Shaping a nanobody against a DUF357 protein

A glutamate lies among leucine, isoleucine and phenylalanine side chains on the mostly helical face that this nanobody meets. The target is a DUF357 domain-containing protein from a Candidatus Aenigmatarchaeota archaeon.

Target sequence: MTEDLQTIAEREVARVDSIVERMSVIDQDRAASLRGVLMSYYQDCKGFFQAGKYLQCIEAAFICWAYVDAGLHLKVFSVPEDMQDIFTV

Starting nanobody: QVQLQESGGGLVQAGGSLRLSCAASGSSFSGLTMGWYRQAPGKEREFVAGIVGRIFEFYADSVKGRFTISRDNDTVYLQMNSLKPEDTAVYYCAAFRLISGEGPEEKEYWGQGTQVTVSS

Folding the sequences together gives this model.
């Protein structure tokens, strides 16, 4: 079944929503700047979706994923074990 | 200060092929999200193909299997095969710069457009 760009963007927003909801900050001092940038892109992701800017929405979602992945490697974020297979840790 | 220039448009018979190019001048934009959009007479502009980062390609359903987006540094291409009269439109190249900390507003860059006409 063929997917349009809006459907893809919707799925990526849902994935980032789940990540942000279920992640934890382990080391608040070391994570502060990284978490700030993550949340800024997360807001952008949702705003692009609401504006119908689906290509930009997808990019923002991928950036969010990358910041979480980086935080996992630096051990300043954590995610539940059942989410770890979508990251590079 | 970034300017996008499309080239490669023209008149072609149905079933034929064209290759569009979009070159950026000014600052380097390799790695930026870029896309192709088109607008037919009397219709709204629509998404055709996009590339996010360096490797993630996206296509409108109407062009999947026929069009291929690709990138070489600051130049983005659209290979259009098996062209149909319904593909007749002005094709626009666009680039998007996402900057965290400036909210959801992003800088959008658009080319002037190149005409593609597919005759029966």
């Amino acid at each position: 079944m063929t997917e349009d760009l809006q459907t893809i963007a919707e799925r990526e927003v849902a994935r980032v929503d789940s990540i942000v909801e279920r992640m934890s900050v382990i080391d608040q001092d070391r994570a502060a700047s990284l978490r700030g940038v993550l949340m800024s892109y997360y807001q952008d992701c949702k705003g692009f979706f609401q504006a119908g800017k689906y290509l930009q929405c997808i990019e923002a979602a991928f950036i969010c994923w990358a910041y979480v992945d980086a935080g996992l490697h630096l051990k300043v974020f954590s995610v539940p074990e059942d989410m770890q297979d979508i990251f590079t840790v | 200060q970034v300017q996008l220039q499309e080239s490669g448009g023209g008149l072609v018979q149905a079933g034929g092929s064209l290759r569009l190019s979009c070159a950026a001048s000014g600052s380097s934009f390799s790695g930026l999200t870029m896309g192709w959009y088109r607008q037919a007479p009397g219709k709204e502009r629509e998404f055709v193909a996009g590339i996010v980062g360096r490797i993630f390609e996206f296509y409108a359903d109407s062009v999947k299997g026929r069009f291929t987006i690709s990138r070489d540094n600051d130049t983005v291409y659209l290979q259009m095969n098996s062209l149909k009269p319904e593909d007749t439109a002005v094709y626009y190249c666009a680039a998007f710069r996402l900057i965290s900390g400036e909210g959801p507003e992003e800088k959008e860059y658009w080319g002037q457009g190149t005409q593609v006409t597919v005759s029966s």

All structures and binding outcomes here are computed estimates, and none has been measured. Numbering runs sequentially along each chain, with no antibody scheme. Every swap is made in the binder's running best, initially the starting nanobody.

1. Does pairing G50N with S100Q weaken or strengthen binding? Gly50 in CDR2 grazes target Leu55, while Ser100 in CDR3 hydrogen-bonds to target Ser40 and rests against Tyr41. Predicted binding weakens greatly, and both swaps are dropped. No reliable pose emerges. Either larger side chain could crowd the interface, but their effects cannot be separated.

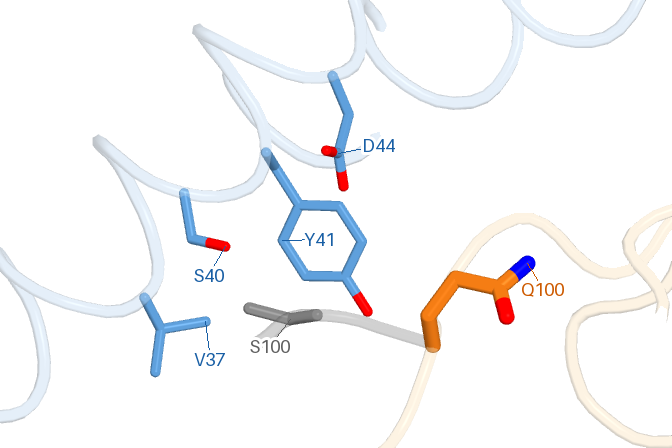
S100Q laid onto the earlier pose, with the old side chain gray, the new one orange, and target Val37, Ser40, Tyr41 and Asp44 blue. Only one of the repeated predictions is pictured each time, with dashes for its possible hydrogen bonds; some don't hold up in repeat predictions, and the text doesn't count them.

2. Does the variant with F96Y and G103D hold on as well as before? In CDR3, Phe96 lies against target Gln56, and Gly103 brushes target Asp44. No, its predicted hold is far poorer, and it is discarded. Its placement is uncertain. An aspartate near target Asp44 may be repelled, though the added tyrosine hydroxyl could also be responsible.

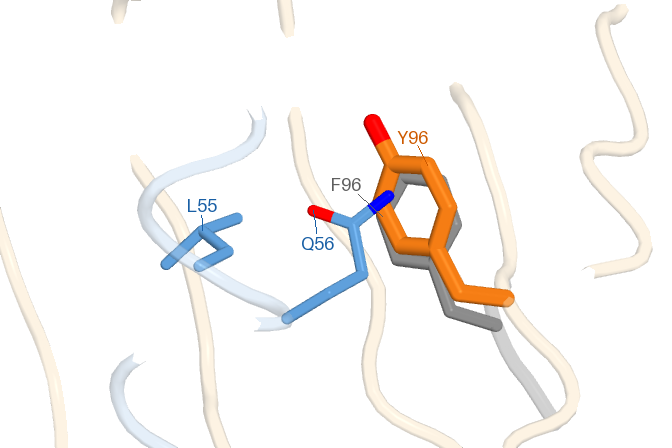
F96Y beside target Leu55 and Gln56.

3. Is binding enhanced by T33H? Thr33 in CDR1 touches target Leu55 and hydrogen-bonds to Glu59, the glutamate on that face. No, predicted binding is sharply diminished, so threonine stays. The variant finds no convincing pose. Threonine offers both a methyl and a hydroxyl in little space, which a histidine ring probably cannot imitate.

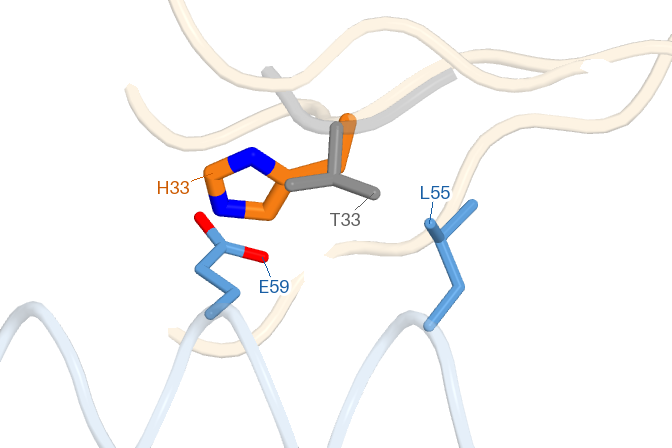
T33H laid onto the earlier pose, near target Leu55 and Glu59.

4. Do T33D, F56H and L98A together weaken or strengthen binding? Thr33 meets target Leu55 and Glu59, Phe56 in CDR2 leans on target Phe62, and Leu98 in CDR3 contacts target Phe48, Gln56, Glu59 and Ala60. They weaken it severely in the prediction, and none is kept. No dependable pose results. Placing an acid near target Glu59 and reducing hydrophobic contact at two positions are all plausible costs.

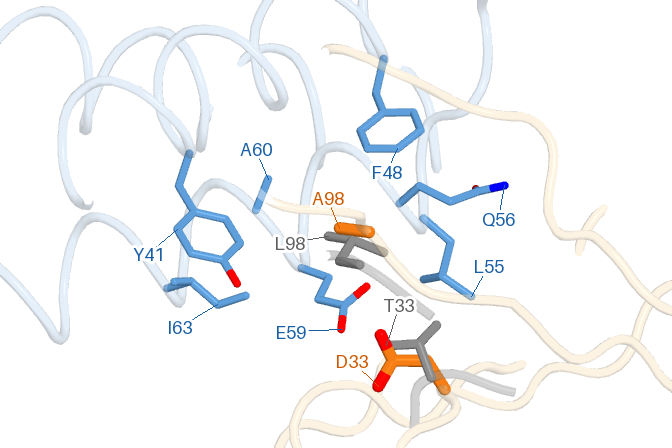
L98A and T33D among target residues including Phe48, Leu55, Gln56, Glu59 and Ala60.

5. Does the G53L variant hold on as well as before? Gly53 in CDR2 has no lasting contact with the target. Yes, it is predicted to hold on better, and it becomes the running best. Leucine settles against target Glu59 and Phe62, probably covering surface that glycine leaves bare.

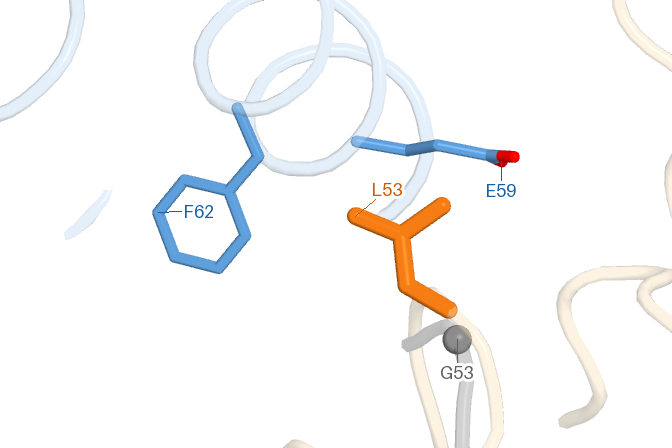
G53L next to target Glu59 and Phe62.

6. Is binding enhanced by L53R? The binder's Leu53 rests on target Glu59 and Phe62. No, computed binding is diminished, and leucine remains. Arginine lies along target Glu59 and forms a salt bridge with it, but loses Phe62. The charge pair apparently does not repay that lost hydrophobic contact.

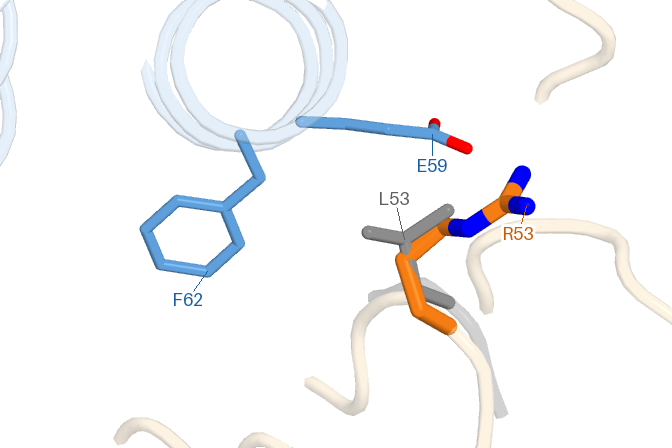
L53R with target Glu59 and Phe62.

7. Does L53K weaken or strengthen binding? It replaces the same leucine, which spans target Glu59 and Phe62. It weakens predicted binding and is set aside. Lysine also touches target Glu59 and makes the salt bridge while missing Phe62. Both basic residues suggest that reaching the aromatic ring matters more here than pairing with the acid.

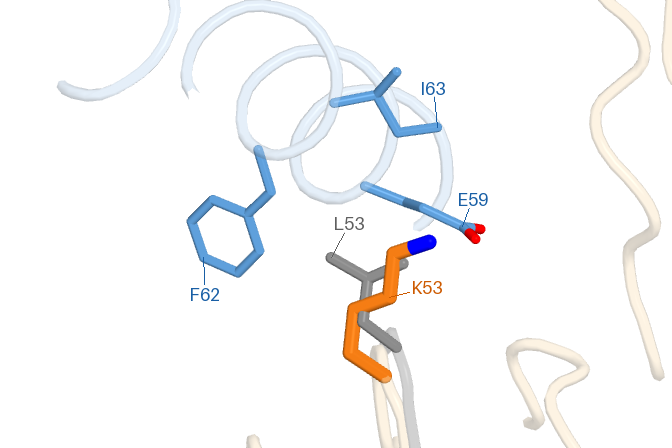
L53K near target Glu59, Phe62 and Ile63.

8. Does the variant with S100P, E105D and E106S hold on as well as before? Ser100 bonds to target Ser40 and touches Tyr41, and Glu105 skims target Phe48. Glu106 contacts target Phe48, hydrogen-bonds to Gln56 and forms a salt bridge with Lys53. Yes, the predicted hold improves, and all three swaps enter the running best. Pro100 keeps target Tyr41, Ser106 keeps only Phe48, and Asp105 has no stable partner. The binder's Phe96 gains target Leu55, while both Ser100's and Gly101's bonds to target Ser40 disappear. These contacts hardly explain the gain. Proline may stiffen CDR3, but its contribution is not isolated.

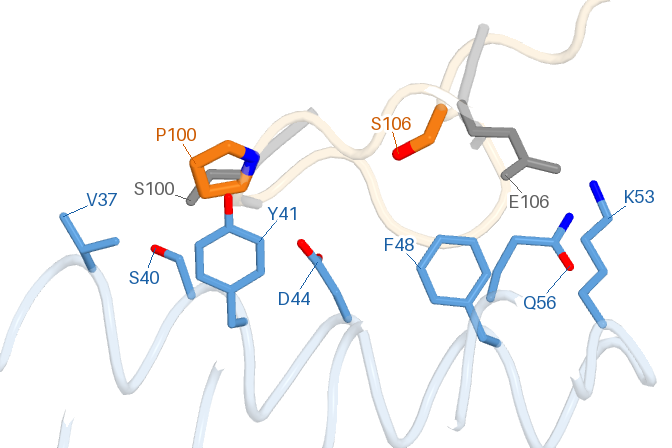
S100P and E106S among target residues including Ser40, Tyr41, Phe48, Lys53 and Gln56.

9. Is binding enhanced by T33Y? Thr33 still touches target Leu55 and hydrogen-bonds to Glu59. No, modelled binding falls steeply, and the swap is rejected. Tyrosine touches both residues but lacks the hydrogen bond. The binder's Phe96 loses target Leu55 and Ser106 loses Phe48, although Leu98 gains a backbone bond to Tyr41. With histidine and aspartate variants also faring badly, this spot seems to need a small, neutral hydrogen-bond donor.

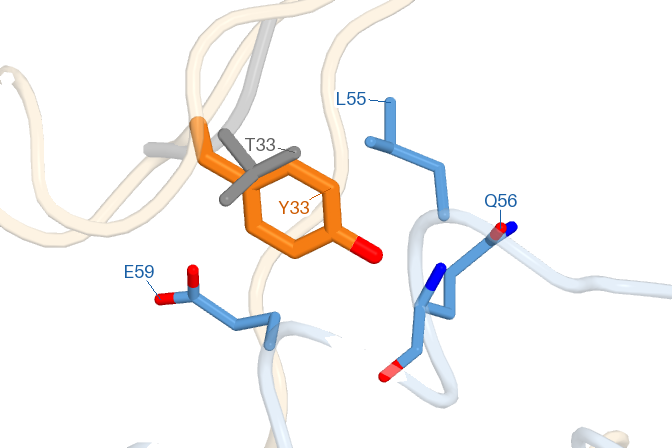
T33Y against target Leu55, Gln56 and Glu59.

10. Does F96L weaken or strengthen binding? Phe96 now lies against target Leu55 and Gln56. It weakens binding in the model, so phenylalanine stays. Leucine reaches the same two residues, and the binder's Asp61 even gains contact and a hydrogen bond with target Glu3. The contacts leave the decline unexplained, though a flat, nonpolar ring may fit more snugly.

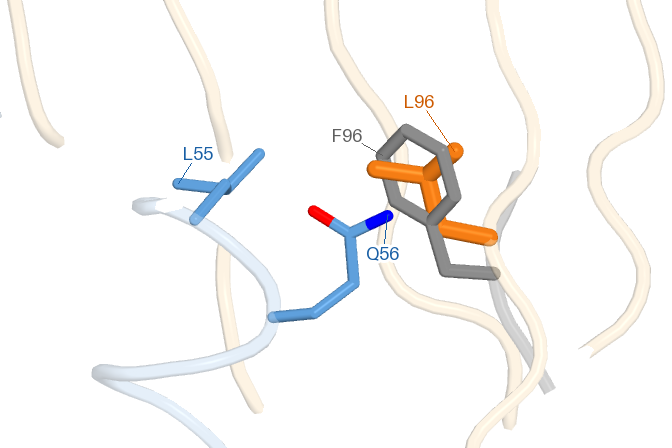
F96L beside target Leu55 and Gln56.

11. Does the P104R variant hold on as well as before? Pro104 in CDR3 nestles against target Gly47 and Ala51, and its backbone hydrogen-bonds to target Lys53. No, it is expected to hold on less well and is not kept. Arginine gives up those contacts and only grazes target Phe48 and Lys53. A long, positive side chain probably suits this shallow patch beside a lysine poorly.

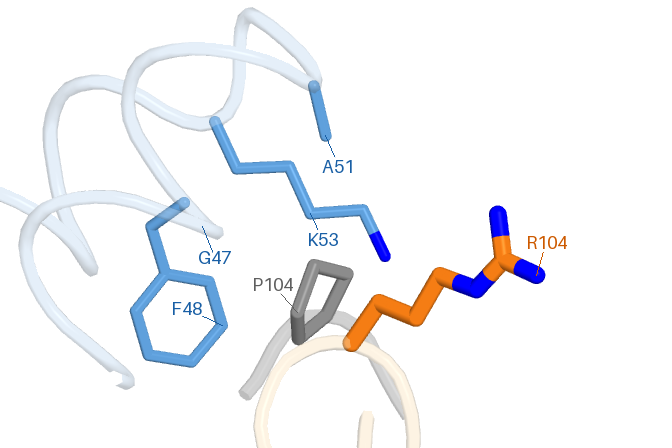
P104R near target Gly47, Phe48, Ala51 and Lys53.

12. Is binding enhanced by combining R54G and L98I? Arg54 in CDR2 has no regular target partner, while Leu98 touches target Phe48, Gln56, Glu59 and Ala60. Yes, predicted binding is enhanced, making this the running best. Ile98 trades target Gln56 for Tyr41, and Gly54 stays out of contact. The binder's Glu102 gains a backbone bond to target Asp44, and Pro104 now presses on Lys53. Isoleucine may seat CDR3 better, or glycine may relax CDR2, and neither can be credited alone.

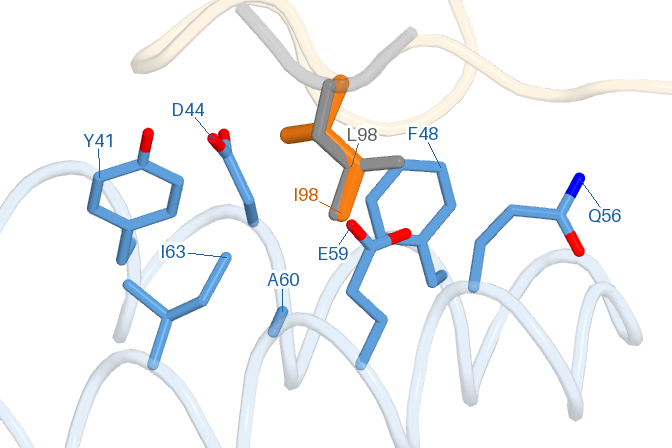
L98I among target residues including Tyr41, Phe48, Gln56, Glu59 and Ala60.

13. Does V52I weaken or strengthen binding? Val52 in CDR2 sits against target Leu55, Glu59 and Phe62. Neither, as predicted binding is about steady, and valine is retained. Isoleucine additionally reaches target Ile58, but the binder's Leu53 loses Phe62. The gain and loss may cancel.

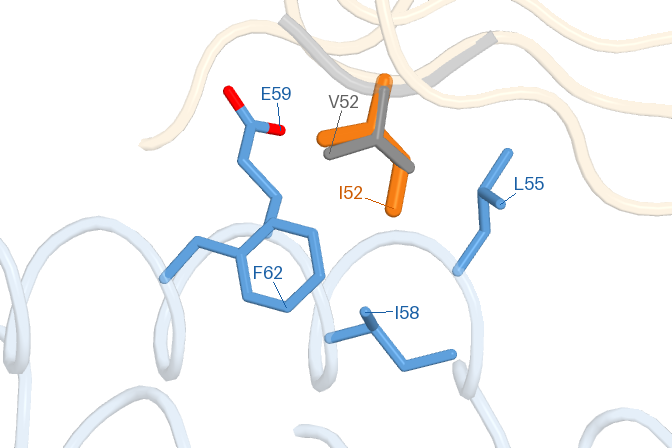
V52I with target Leu55, Ile58, Glu59 and Phe62.

14. Does the variant with V52I, F56I and P104G hold on as well as before? Val52 meets target Leu55, Glu59 and Phe62, and Phe56 also touches Phe62. Pro104 contacts target Gly47, Ala51 and Lys53, bonding to the last through its backbone. No, the computed hold is weaker, and the swaps are dropped. Ile52 gains target Ile58 and Ile56 keeps Phe62, but binder positions 52 and 53 both lose that ring. Gly104 exchanges proline's contacts for a backbone bond to target Asp44. Thinner coverage of target Phe62 is a likely cost, though no single swap can be blamed.

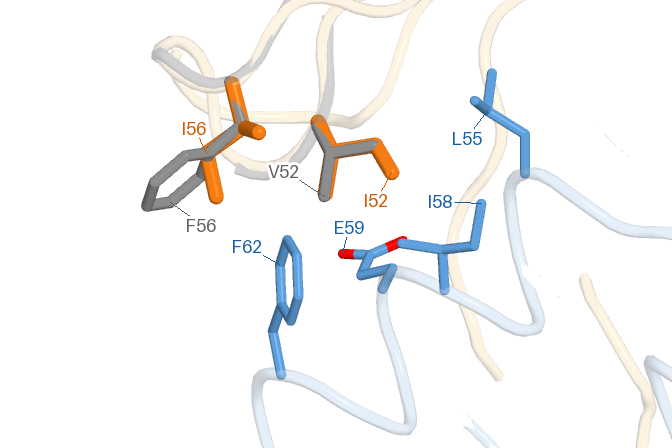
V52I and F56I around target Leu55, Ile58, Glu59 and Phe62.

15. Is binding enhanced by P100S with S106Y? Pro100 rests on target Tyr41, and Ser106 now only brushes target Phe48. No, predicted binding is greatly diminished, and neither is adopted. Ser100 keeps target Tyr41 and recovers the bond to Ser40, and Tyr106 leans on Phe48. The binder's Asp61 also gains target Glu3. However, Ile98 trades target Ala60 for Gln56, and Gly101 and Glu102 lose their backbone bonds to target Asp44. CDR3 appears to shift, through lost rigidity, added bulk or both.

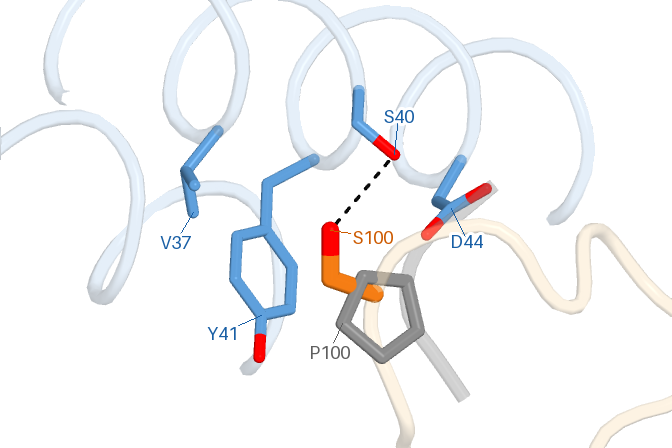
P100S near target Val37, Ser40, Tyr41 and Asp44.

16. Do E102Q and P104G weaken or strengthen binding? Glu102 bonds through its backbone to target Asp44, while Pro104 touches target Gly47 and Ala51 and bonds to Lys53. Neither, since modelled binding barely moves, and the running best stands. Gln102 keeps the bond to target Asp44, and Gly104 adds another in place of proline's contacts. The binder's Ser106 gains a bond to target Gln56, while Val52 loses Leu55 and Ile98 loses Tyr41. New hydrogen bonds may offset the lost packing, so proline seems replaceable in this combination.

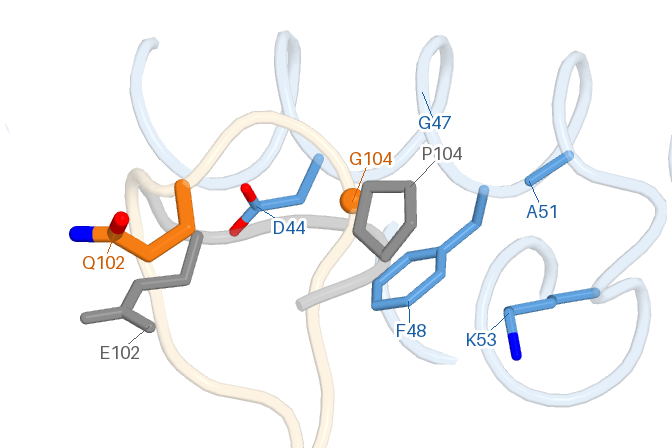
P104G and E102Q beside target Asp44, Gly47, Phe48, Ala51 and Lys53.

The best design overall is variant 12, carrying G53L, R54G, L98I, S100P, E105D and E106S. It is predicted to bind far better than the starting nanobody, with a confidently modelled interface.

Final nanobody: QVQLQESGGGLVQAGGSLRLSCAASGSSFSGLTMGWYRQAPGKEREFVAGIVLGIFEFYADSVKGRFTISRDNDTVYLQMNSLKPEDTAVYYCAAFRIIPGEGPDSKEYWGQGTQVTVSS

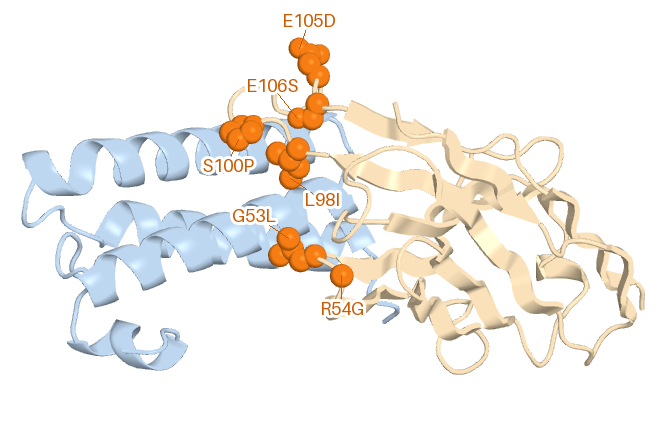
The whole final complex, with the target pale blue, the binder pale orange, and side chains that differ from the start as orange spheres.

What does this target want from a binder? The predictions favor broad hydrophobic coverage with a few well-placed polar contacts. Binder Val52, Leu53, Phe56 and Phe58 surround target Phe62, and binder Phe47 and Phe58 extend that coverage to target Leu5. Position 33 favors threonine, small enough to sit by target Leu55 while bonding to Glu59.

In CDR3, the predictions favor phenylalanine at 96, a branched hydrophobic residue at 98 and, in the combinations tried, proline at 100 with serine at 106. The backbone of binder residues 101 to 103 bonds to target Asp44, compact Pro104 covers target Gly47 and Ala51, and Glu108 pairs with target Lys53. The predictions argue against bulky rings at binder position 33, arginine at 104, and giving up contact with target Phe62 for a salt bridge to Glu59.